# Reading a minibinder's interface with Cas4, mutation by mutation

The starting design is an 86-residue minibinder that lays its second and third helices across an aromatic patch on its target, the bacterial CRISPR-associated exonuclease Cas4. All structures and binding effects here are computed, and none has been tested experimentally.

Target sequence: MILVSHIRQFIFCPRIFYFYNFCHFSPKYPEYVKHGSEFHAYQDELFKSRKFLKFRLNFKKAHKNLYLENEKFGGVLDLVFECDDEIIVVEFKNQSKPILSKGAKMQLIAYSKLASKHFKKPFHRVILCYSNNLKFKIFEIYKEDLAYFDKTLTQIQDLLEKGYFPQSSASITACAQCEFKNYCDDRE

Starting binder sequence: SKREVLELLERVVEALRRAPGDKSSYELARIILRMFAKAGGDKEKFEETLRMVQQLQKVSRKQGLDTPQLERDLNRIKELLRRLIQ

In silico complex, binder last:
């Protein structure tokens, strides 16, 4: 079973995914979602203080720290809103700008698929809650995003089945900061 | 010794370079050689190299590249790495 964090890791670089999951390297790369533990205490305070009204959503129930899985992947959702006609997954990031990377969006799509199955409601959008002032931005999920997610998941499943060493698709910036940069001789 | 491991890894890389078909095992072998060459005497790096050689052997078998000579070389590399880790 694939962890949702591994999907984001694969999108960052298939070779880093290979080193960590097949060669059992200990990750030295910071996982951007690790900051969520500090937000868990803040989430509790937000529930008590009704600060979730800042999202201006009509929701029936909010669920936090929910572990969900399907047959292919699983993980812990920080926050999901159960609305009348949809579910909306929320991601918390300690960052100054509302930028949602491709990998982060695919991670949120994975969580949205898990919540959608669990609550039996569709999903159309996700929320990025950023900065220490709980600013937020809504990101629509398009068919192109879902297609990219399905393709990515197929690539990960194929890699897990065959175990063949993949080519890198990381950006030059990502390779410059990679702990394996001196070993990958085709990334000059 | 480290020198013997390097010589065996170079032989493995050349054997996989000449092999027909998908070059994924060859690319992995080159990275293993480069990693080990730069490892110095660090036991953690030798352990990482050993795990990568184990994965290389697994993949080469799946690709049908596991000649008796390649298998002997990979087994010898693993044995030598285990000694360097101790």
């Amino acid at each position: 079973m694939i962890l949702v964090s591994h999907i984001r890791q694969f999108i960052f670089c298939p070779r880093i995914f290979y080193f960590y999951n097949f060669c059992h390297f200990s990750p030295k790369y910071p996982e951007y979602v690790k900051h969520g533990s500090e937000f868990h205490a803040y989430q509790d305070e937000l529930f008590k203080s009704r600060k979730f009204l800042k999202f201006r959503l009509n929701f029936k129930k909010a669920h936090k720290n929910l572990y969900l899985e399907n047959e292919k992947f699983g993980g812990v959702l920080d926050l999901v809103f159960e609305c009348d006609d949809e579910i909306i997954v929320v991601e918390f990031k300690n960052q100054s700008k509302p930028i949602l990377s491709k990998g982060a969006k695919m991670q949120l799509i994975a969580y949205s698929k898990l919540a959608s199955k669990h609550f039996k409601k569709p999903f159309h959008r996700v929320i990025l809650c950023y900065s220490n002032n709980l600013k937020f931005k809504i990101f629509e999920i398009y068919k192109e995003d879902l297609a990219y997610f399905d393709k990515t998941l197929t690539q990960i499943q194929d890699l897990l089945e065959k175990g063949y060493f993949p080519q890198s698709s990381a950006s030059i910036t990502a390779c410059a900061q990679c702990e394996f940069k001196n070993y990958c001789d085709d990334r000059e | 010794s480290k020198r013997e491991v390097l010589e065996l890894l170079e032989r493995v890389v050349e054997a996989l370079r000449r092999a027909p078909g998908d070059k994924s095992s060859y690319e992995l072998a080159r990275i293993i050689l480069r990693m080990f060459a730069k490892a110095g005497g660090d036991k953690e790096k030798f352990e990482e190299t050993l795990r990568m050689v184990q994965q290389l052997q697994k993949v080469s078998r799946k690709q049908g590249l596991d000649t008796p000579q390649l298998e002997r070389d990979l087994n010898r590399i693993k044995e030598l790495l285990r000694r360097l880790i101790q």

On binder helix 2, Leu28, Ile31 and Met35 cover the target's Phe19, Phe25, Phe165 and Tyr183, while Arg30 and Arg34 form salt bridges with target Asp185. On helix 3, Arg51, Met52 and Gln55 gather around target Cys23, and Val59 and Gln63 meet target Tyr164.

Each trial mutates the best design so far, called the parent. The starting design is the first parent.

## Trial 1: Ile31→Ser, Lys45→Ala, Arg51→Lys

With Ile31→Ser, Lys45→Ala and Arg51→Lys, predicted affinity is lower than the parent's. Binder Ile31 normally nestles among target Phe19, Phe165 and Tyr183, a site that a small, polar serine probably underfills. Binder Arg51 hydrogen-bonds to the backbone of target Cys23, while Lys45 only grazes target Tyr183. The variant cannot be placed reliably, and the three effects cannot be separated. The parent stays.

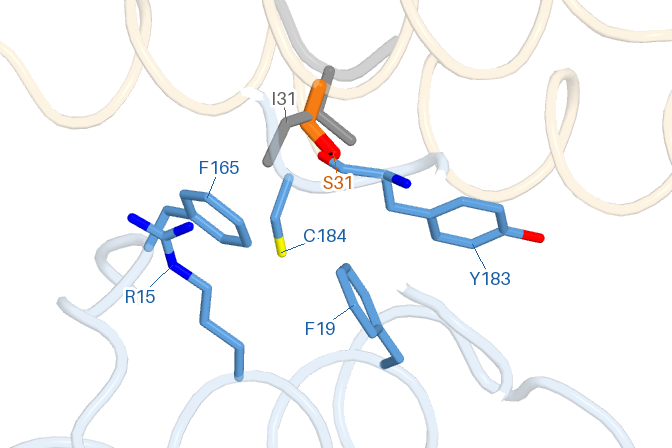
Ile31→Ser, with the old side chain in gray, the new one in orange, and target residues including Phe19, Phe165 and Tyr183 in blue. Dashes in these pictures mark polar contacts in a single prediction; only those that persist from model to model count as bonds in the text.

## Trial 2: Arg34→Ala, Arg51→Phe

The model says Arg34→Ala and Arg51→Phe greatly weaken the interface, so both are dropped. Besides its salt bridge, binder Arg34 donates a hydrogen bond to the backbone of target Tyr183, as Arg51 does to target Cys23. No dependable pose emerges, but neither new side chain could supply those polar links.

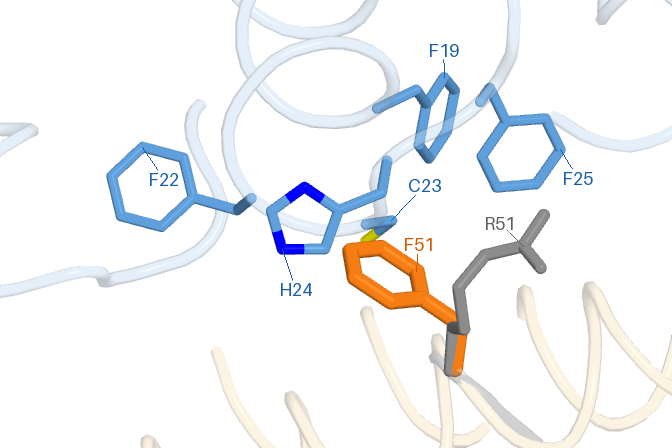
Arg51→Phe, overlaid on the parent's pose, near target Phe22, Cys23 and His24.

## Trial 3: Ile31→Gln

Once Ile31→Gln is in place, the binder is predicted to hold Cas4 far more loosely. Its new contacts are uncertain, but this lone mutation isolates position 31. Burying an amide among the target's aromatic rings likely costs hydrogen bonds to water with little in return. Isoleucine remains.

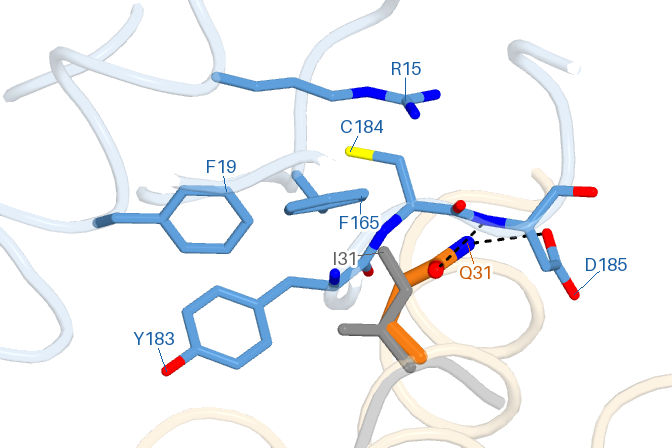
Ile31→Gln among target Phe19, Phe165 and Tyr183.

## Trial 4: Val59→Thr, Lys62→Tyr

Placed in the parent, Val59→Thr and Lys62→Tyr seem strongly unfavorable to modeled binding. Binder Val59 rests against target Tyr164, and Lys62 hydrogen-bonds to the backbone of target Glu161. Threonine adds polarity and tyrosine removes a flexible amine. Either could matter, though the variant has no settled pose to check. Neither is kept.

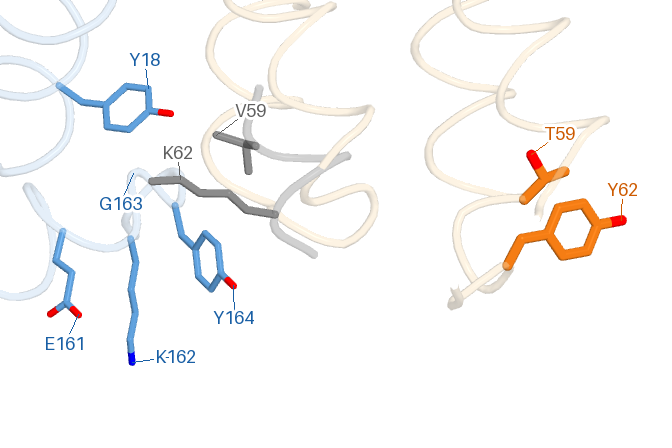
Val59→Thr and Lys62→Tyr, overlaid on the parent's pose, near target Glu161 and Tyr164.

## Trial 5: Ser24→Trp

In simulations of the complex, the Ser24→Trp variant is predicted to bind much less favorably than the parent and is set aside. Binder Ser24 sits in a loop against target Phe165. There may be too little room for tryptophan, or the loop may depend on serine for its shape. Without a trustworthy structure, both remain guesses.

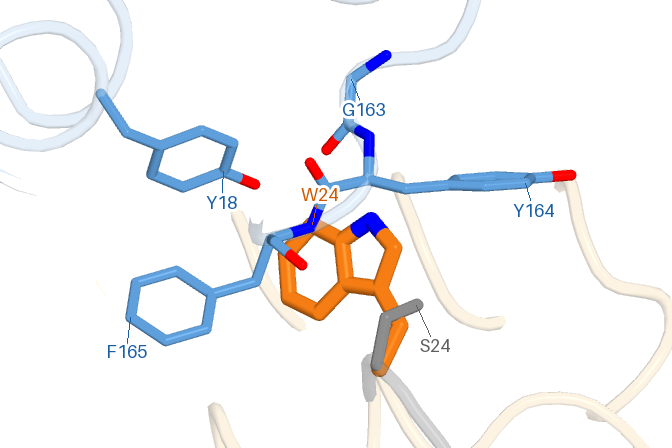
Ser24→Trp, overlaid on the parent's pose, beside target Tyr164 and Phe165.

## Trial 6: Glu44→Gln, Glu48→Val, Gln55→Val

The variant carrying Glu44→Gln, Glu48→Val and Gln55→Val has lower computed affinity than the parent. Binder Glu44 makes no lasting contact, and Glu48 leans on target Phe25. Binder Gln55 hydrogen-bonds to target Tyr18 and the Gly163 backbone, which valine's side chain cannot do. That is a plausible cause, but it is not isolated and the new pose is unclear. The parent is unchanged.

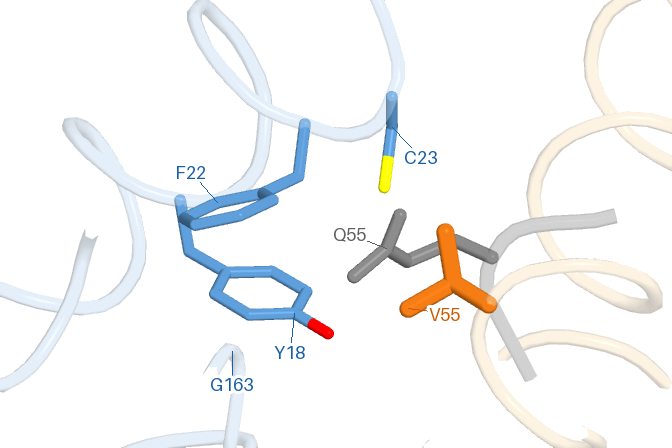
Gln55→Val with target Tyr18, Phe22, Cys23 and Gly163.

## Trial 7: Ile31→Lys, Arg51→Lys, Gln63→Ser

According to the model, Ile31→Lys, Arg51→Lys and Gln63→Ser weaken the interface severely, and none carries forward. No convincing arrangement is found. Lysine at binder position 31 would put a charge in a hydrophobic site, while the shorter side chains at 51 and 63 may lose touch with target Cys23 and Tyr164, respectively.

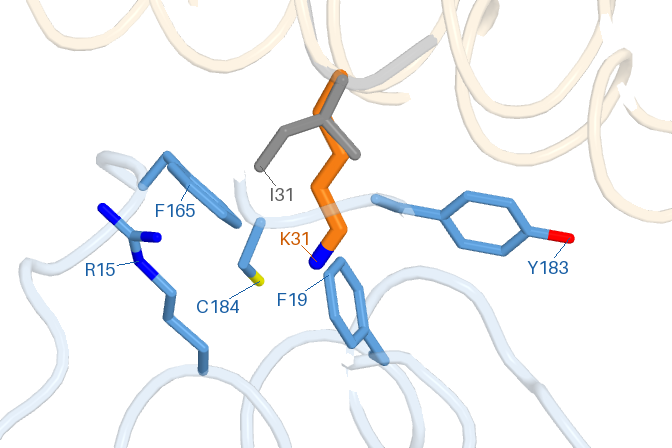
Ile31→Lys, overlaid on the parent's pose, among target Phe19, Phe165 and Tyr183.

## Trial 8: Leu28→Tyr, Val59→Ala, Lys62→Thr

With Leu28→Tyr, Val59→Ala and Lys62→Thr installed, the binder is expected to bind much more loosely. Binder Leu28 touches target Phe165, and tyrosine brings both a ring and a hydroxyl there. The other mutations shorten side chains that reach target Tyr164 and Glu161. The variant's placement is unresolved, as is each mutation's share of the loss. The parent stands.

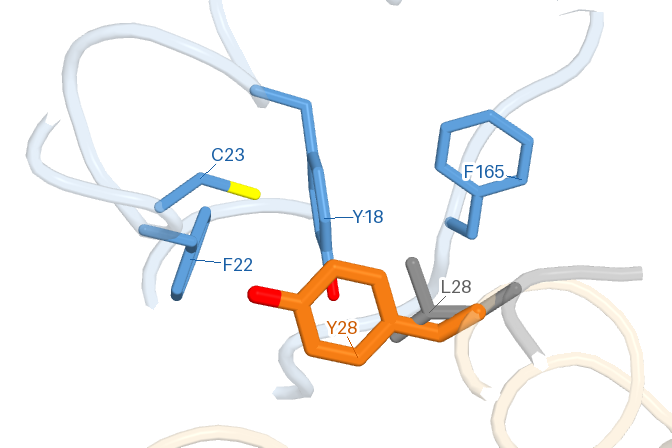
Leu28→Tyr near target Tyr18, Phe22, Cys23 and Phe165.

## Trial 9: Arg34→Met

On its own, Arg34→Met appears highly unfavorable to predicted binding. Methionine preserves much of arginine's length but cannot pair with target Asp185 or donate a hydrogen bond to the Tyr183 backbone. Although the new geometry is uncertain, this suggests that the charged head matters. Arginine stays.

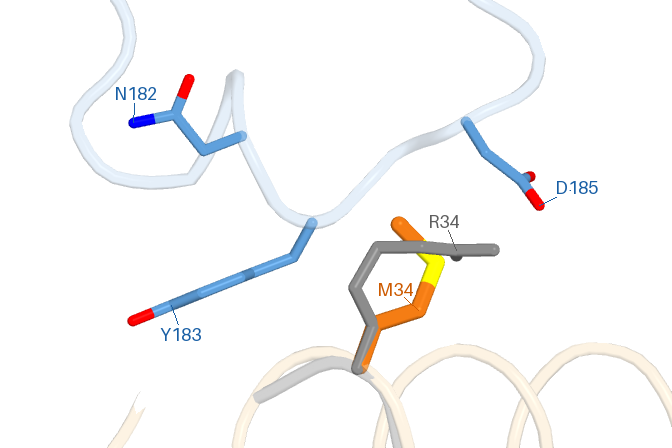
Arg34→Met, overlaid on the parent's pose, with target Asn182, Tyr183 and Asp185.

## Trial 10: Ser24→Phe

Modeled with Cas4, the Ser24→Phe variant is expected to bind far less favorably than the parent and is discarded. Like tryptophan, phenylalanine yields no reliable pose. Stacking against target Phe165 might look attractive, but this binder loop position apparently does not accommodate a large ring.

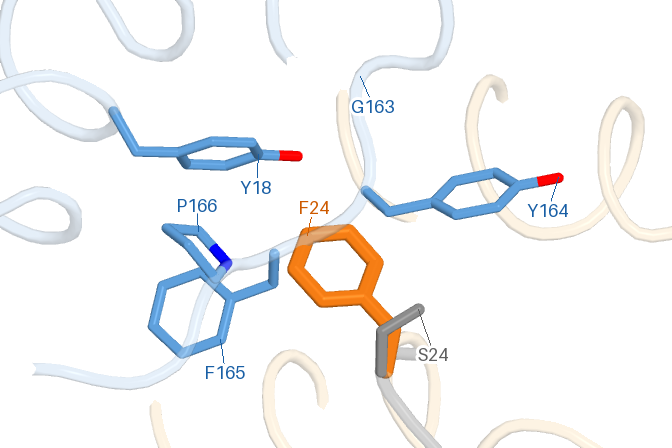
Ser24→Phe, overlaid on the parent's pose, beside target Tyr164, Phe165 and Pro166.

## Trial 11: Glu27→Arg, Met35→Phe

Together, Glu27→Arg and Met35→Phe give lower predicted affinity, so the parent is retained. Binder Arg27 still touches target Phe165 and gains a salt bridge with target Asp186, but it also approaches the target's positively charged Arg15. Binder Phe35 keeps methionine's contact with target Phe25 and loses the one with Tyr183.

Elsewhere, binder Ser24 and Glu48 gain hydrogen bonds, while Leu28 leaves target Phe165 and Lys38 loses its bond to the backbone of target Asn182. Repulsion and lost contacts may outweigh the gains.

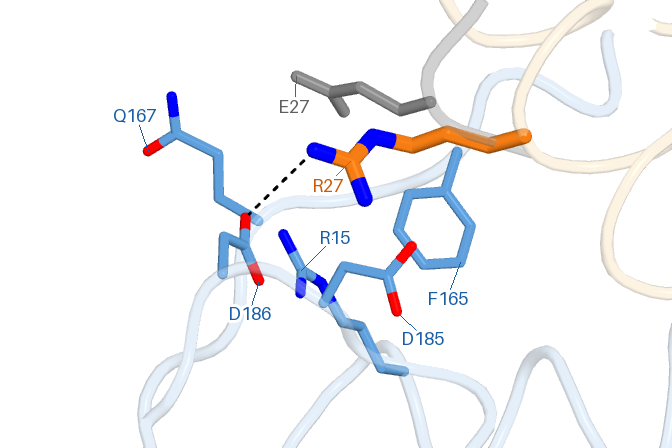
Glu27→Arg near target Arg15, Phe165 and Asp186.

## Trial 12: Glu27→Pro

The model says Glu27→Pro strengthens the interface, and this variant becomes the parent. Proline keeps glutamate's contact with target Phe165, and binder Ile31 now also reaches target Cys184. Proline often disrupts the middle of a helix but can suit its first turn. Here, near the start of helix 2, it may steady the backbone while presenting a nonpolar face to the target.

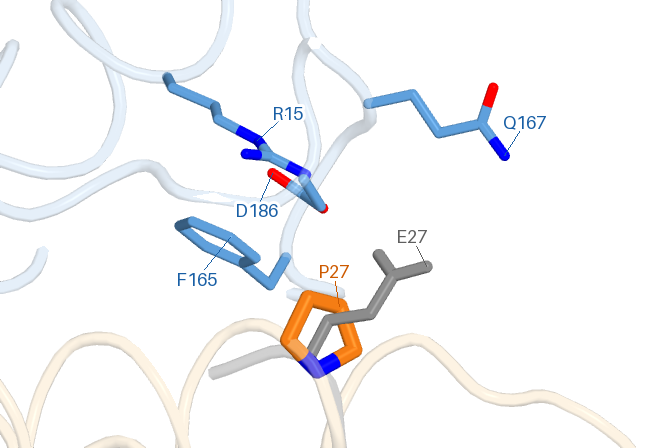
Glu27→Pro near target Arg15, Phe165 and Asp186.

## Trial 13: Met35→Ile, Val59→Met

Once Met35→Ile and Val59→Met are introduced, the modeled binder grips much more loosely. Branched isoleucine may fail to span target Phe25 and Tyr183 as binder Met35 does, and a longer residue at 59 may crowd target Tyr164. The complex is too uncertain to tell, and both mutations are dropped.

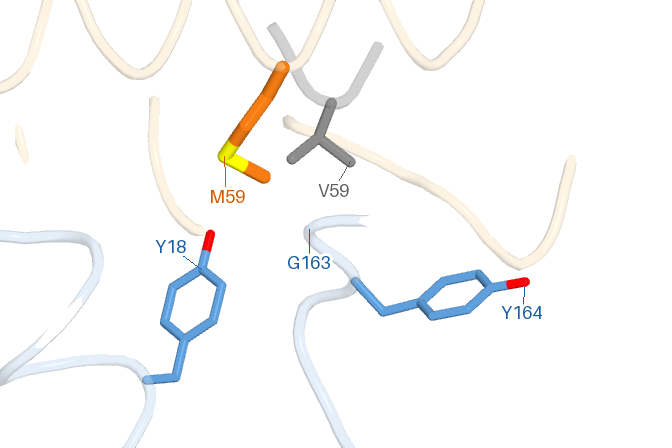
Val59→Met beside target Tyr18, Gly163 and Tyr164.

## Trial 14: Ser24→Gln

Added to the parent, Ser24→Gln seems very unfavorable to computed binding and leaves no well-defined pose. In this parent, Ser24 only brushes target Tyr164 and Phe165, so its contacts do not explain so large a loss. Polar and aromatic replacements have both fared badly, hinting at a constraint on size or loop shape. Serine stays.

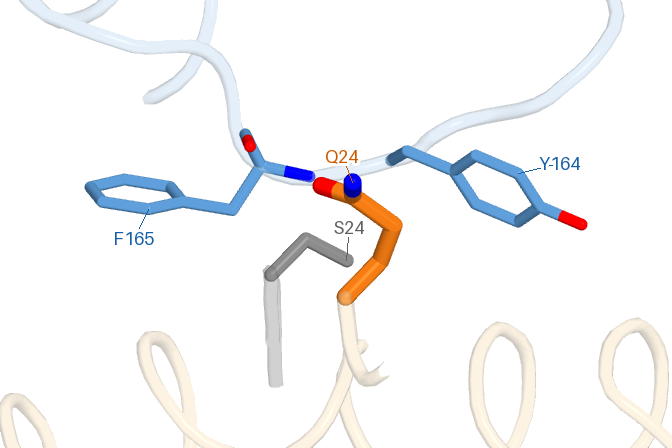
Ser24→Gln beside target Tyr164 and Phe165.

## Trial 15: Gln63→Arg

In the modeled complex, the Gln63→Arg variant is predicted to bind less favorably than the parent and is not kept. Both side chains lie against target Tyr164, so the contacts offer no explanation for the difference.

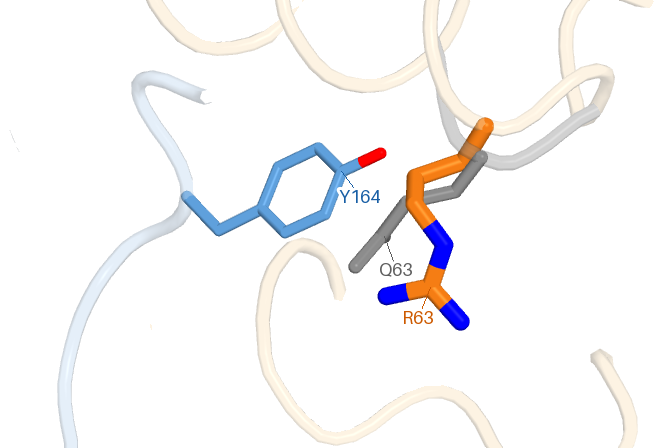
Gln63→Arg next to target Tyr164.

## Trial 16: Ile31→Phe, Met35→Tyr

With Ile31→Phe and Met35→Tyr, predicted affinity is higher, and both mutations enter the parent. Binder Phe31 retains contact with target Phe19, Tyr183 and Cys184 while trading Phe165 for Phe180. Binder Tyr35 spans target Phe25 and Tyr183, as methionine did. Rings plausibly suit this aromatic surface, and position 31 stays hydrophobic, but neither mutation can be credited alone.

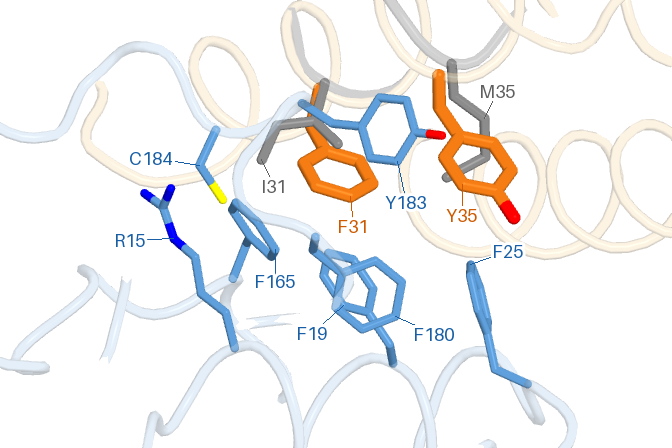
Ile31→Phe and Met35→Tyr among target Phe19, Phe25, Phe180 and Tyr183.

## Trial 17: Lys45→Asn, Met52→Leu, Val59→Ala

The model indicates that Lys45→Asn, Met52→Leu and Val59→Ala sharply weaken the interface, so the parent stays. In that parent, Lys45 hydrogen-bonds to target Tyr183, Met52 fits against target Phe19, Cys23 and Phe25, and Val59 only skims the surface. Asparagine may fall short of the bond, and leucine may fit less well than flexible methionine. No reliable structure is available to check either idea.

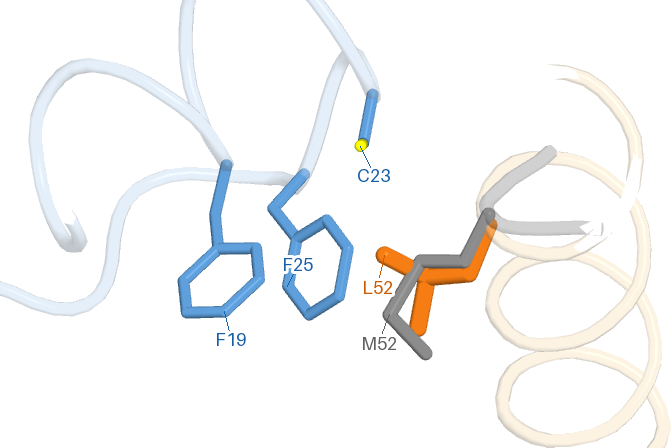
Met52→Leu, overlaid on the parent's pose, with target Phe19, Cys23 and Phe25.

## Trial 18: Glu7→Arg, Leu28→Phe, Phe31→Ile

Once Glu7→Arg, Leu28→Phe and Phe31→Ile are made, the binder is predicted to bind more tightly, and all three are kept. Binder Phe28 preserves leucine's contact with target Phe165 and extends to Tyr18 and Cys23. The restored Ile31 regains target Phe165 and gives up Phe180. Binder position 7, on helix 1, has no persistent target contact before or after.

Binder Lys62 also gains contact with target Lys162. At target Phe165, binder Ser24 swaps a backbone hydrogen bond for packing, and Pro27 loses touch. The wider reach of Phe28 is an appealing explanation for the gain, but no variant isolates it.

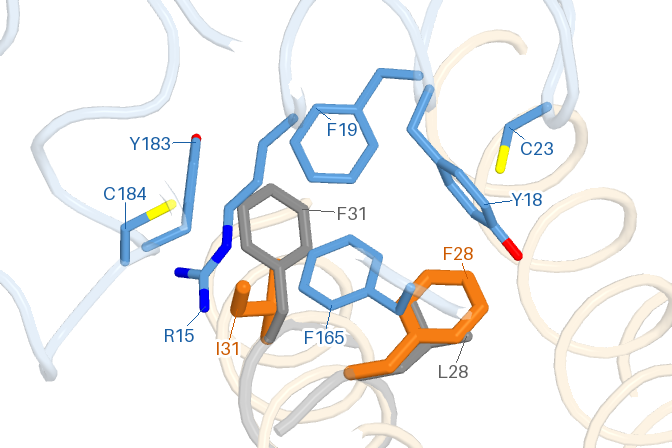
Leu28→Phe and Phe31→Ile among target Tyr18, Phe19, Cys23, Phe165 and Tyr183.

## What Cas4 wants from a binder

The best design overall comes from trial 18 and is predicted to bind far better than the start. It carries Glu7→Arg, Glu27→Pro, Leu28→Phe and Met35→Tyr.

Final binder sequence: SKREVLRLLERVVEALRRAPGDKSSYPFARIILRYFAKAGGDKEKFEETLRMVQQLQKVSRKQGLDTPQLERDLNRIKELLRRLIQ

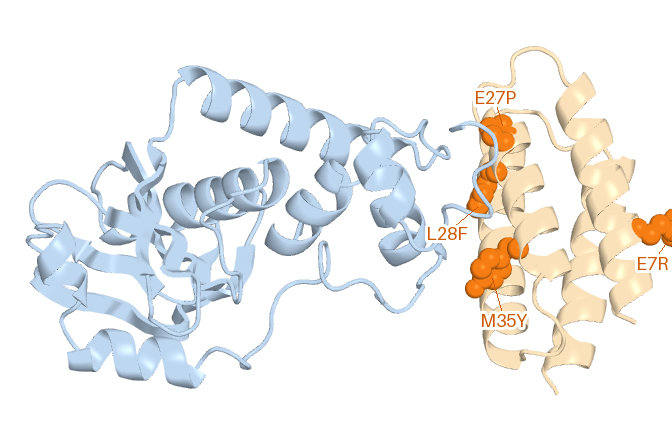
The final complex, with Cas4 in pale blue, the binder in pale orange, and side chains that differ from the start as orange spheres.

The predictions favor a hydrophobic center, with binder positions 28, 31, 35 and 52 covering the target's aromatic patch. Position 31 accepts isoleucine or phenylalanine. Phe28, Tyr35 and Met52 complete the best combination, though those positions were only varied alongside others. Proline at 27 is the one improvement shown in isolation.

Around that center, the predictions favor keeping the polar anchors, most clearly binder Arg34 against target Asp185. The best design also retains Arg30 for the same aspartate, Gln55 for target Tyr18, and Lys38, Arg51 and Lys62 for hydrogen bonds to the target's backbone. Binder Val59 and Gln63 cover target Tyr164.

The modeled results argue against polar or charged residues at 31, bulkier replacements for Ser24, removing the charge at 34, and arginine at 63. Every combination that changes Arg51, Gln55, Val59 or Lys62 also falls behind, so those binder residues are best left in place until they are tested singly.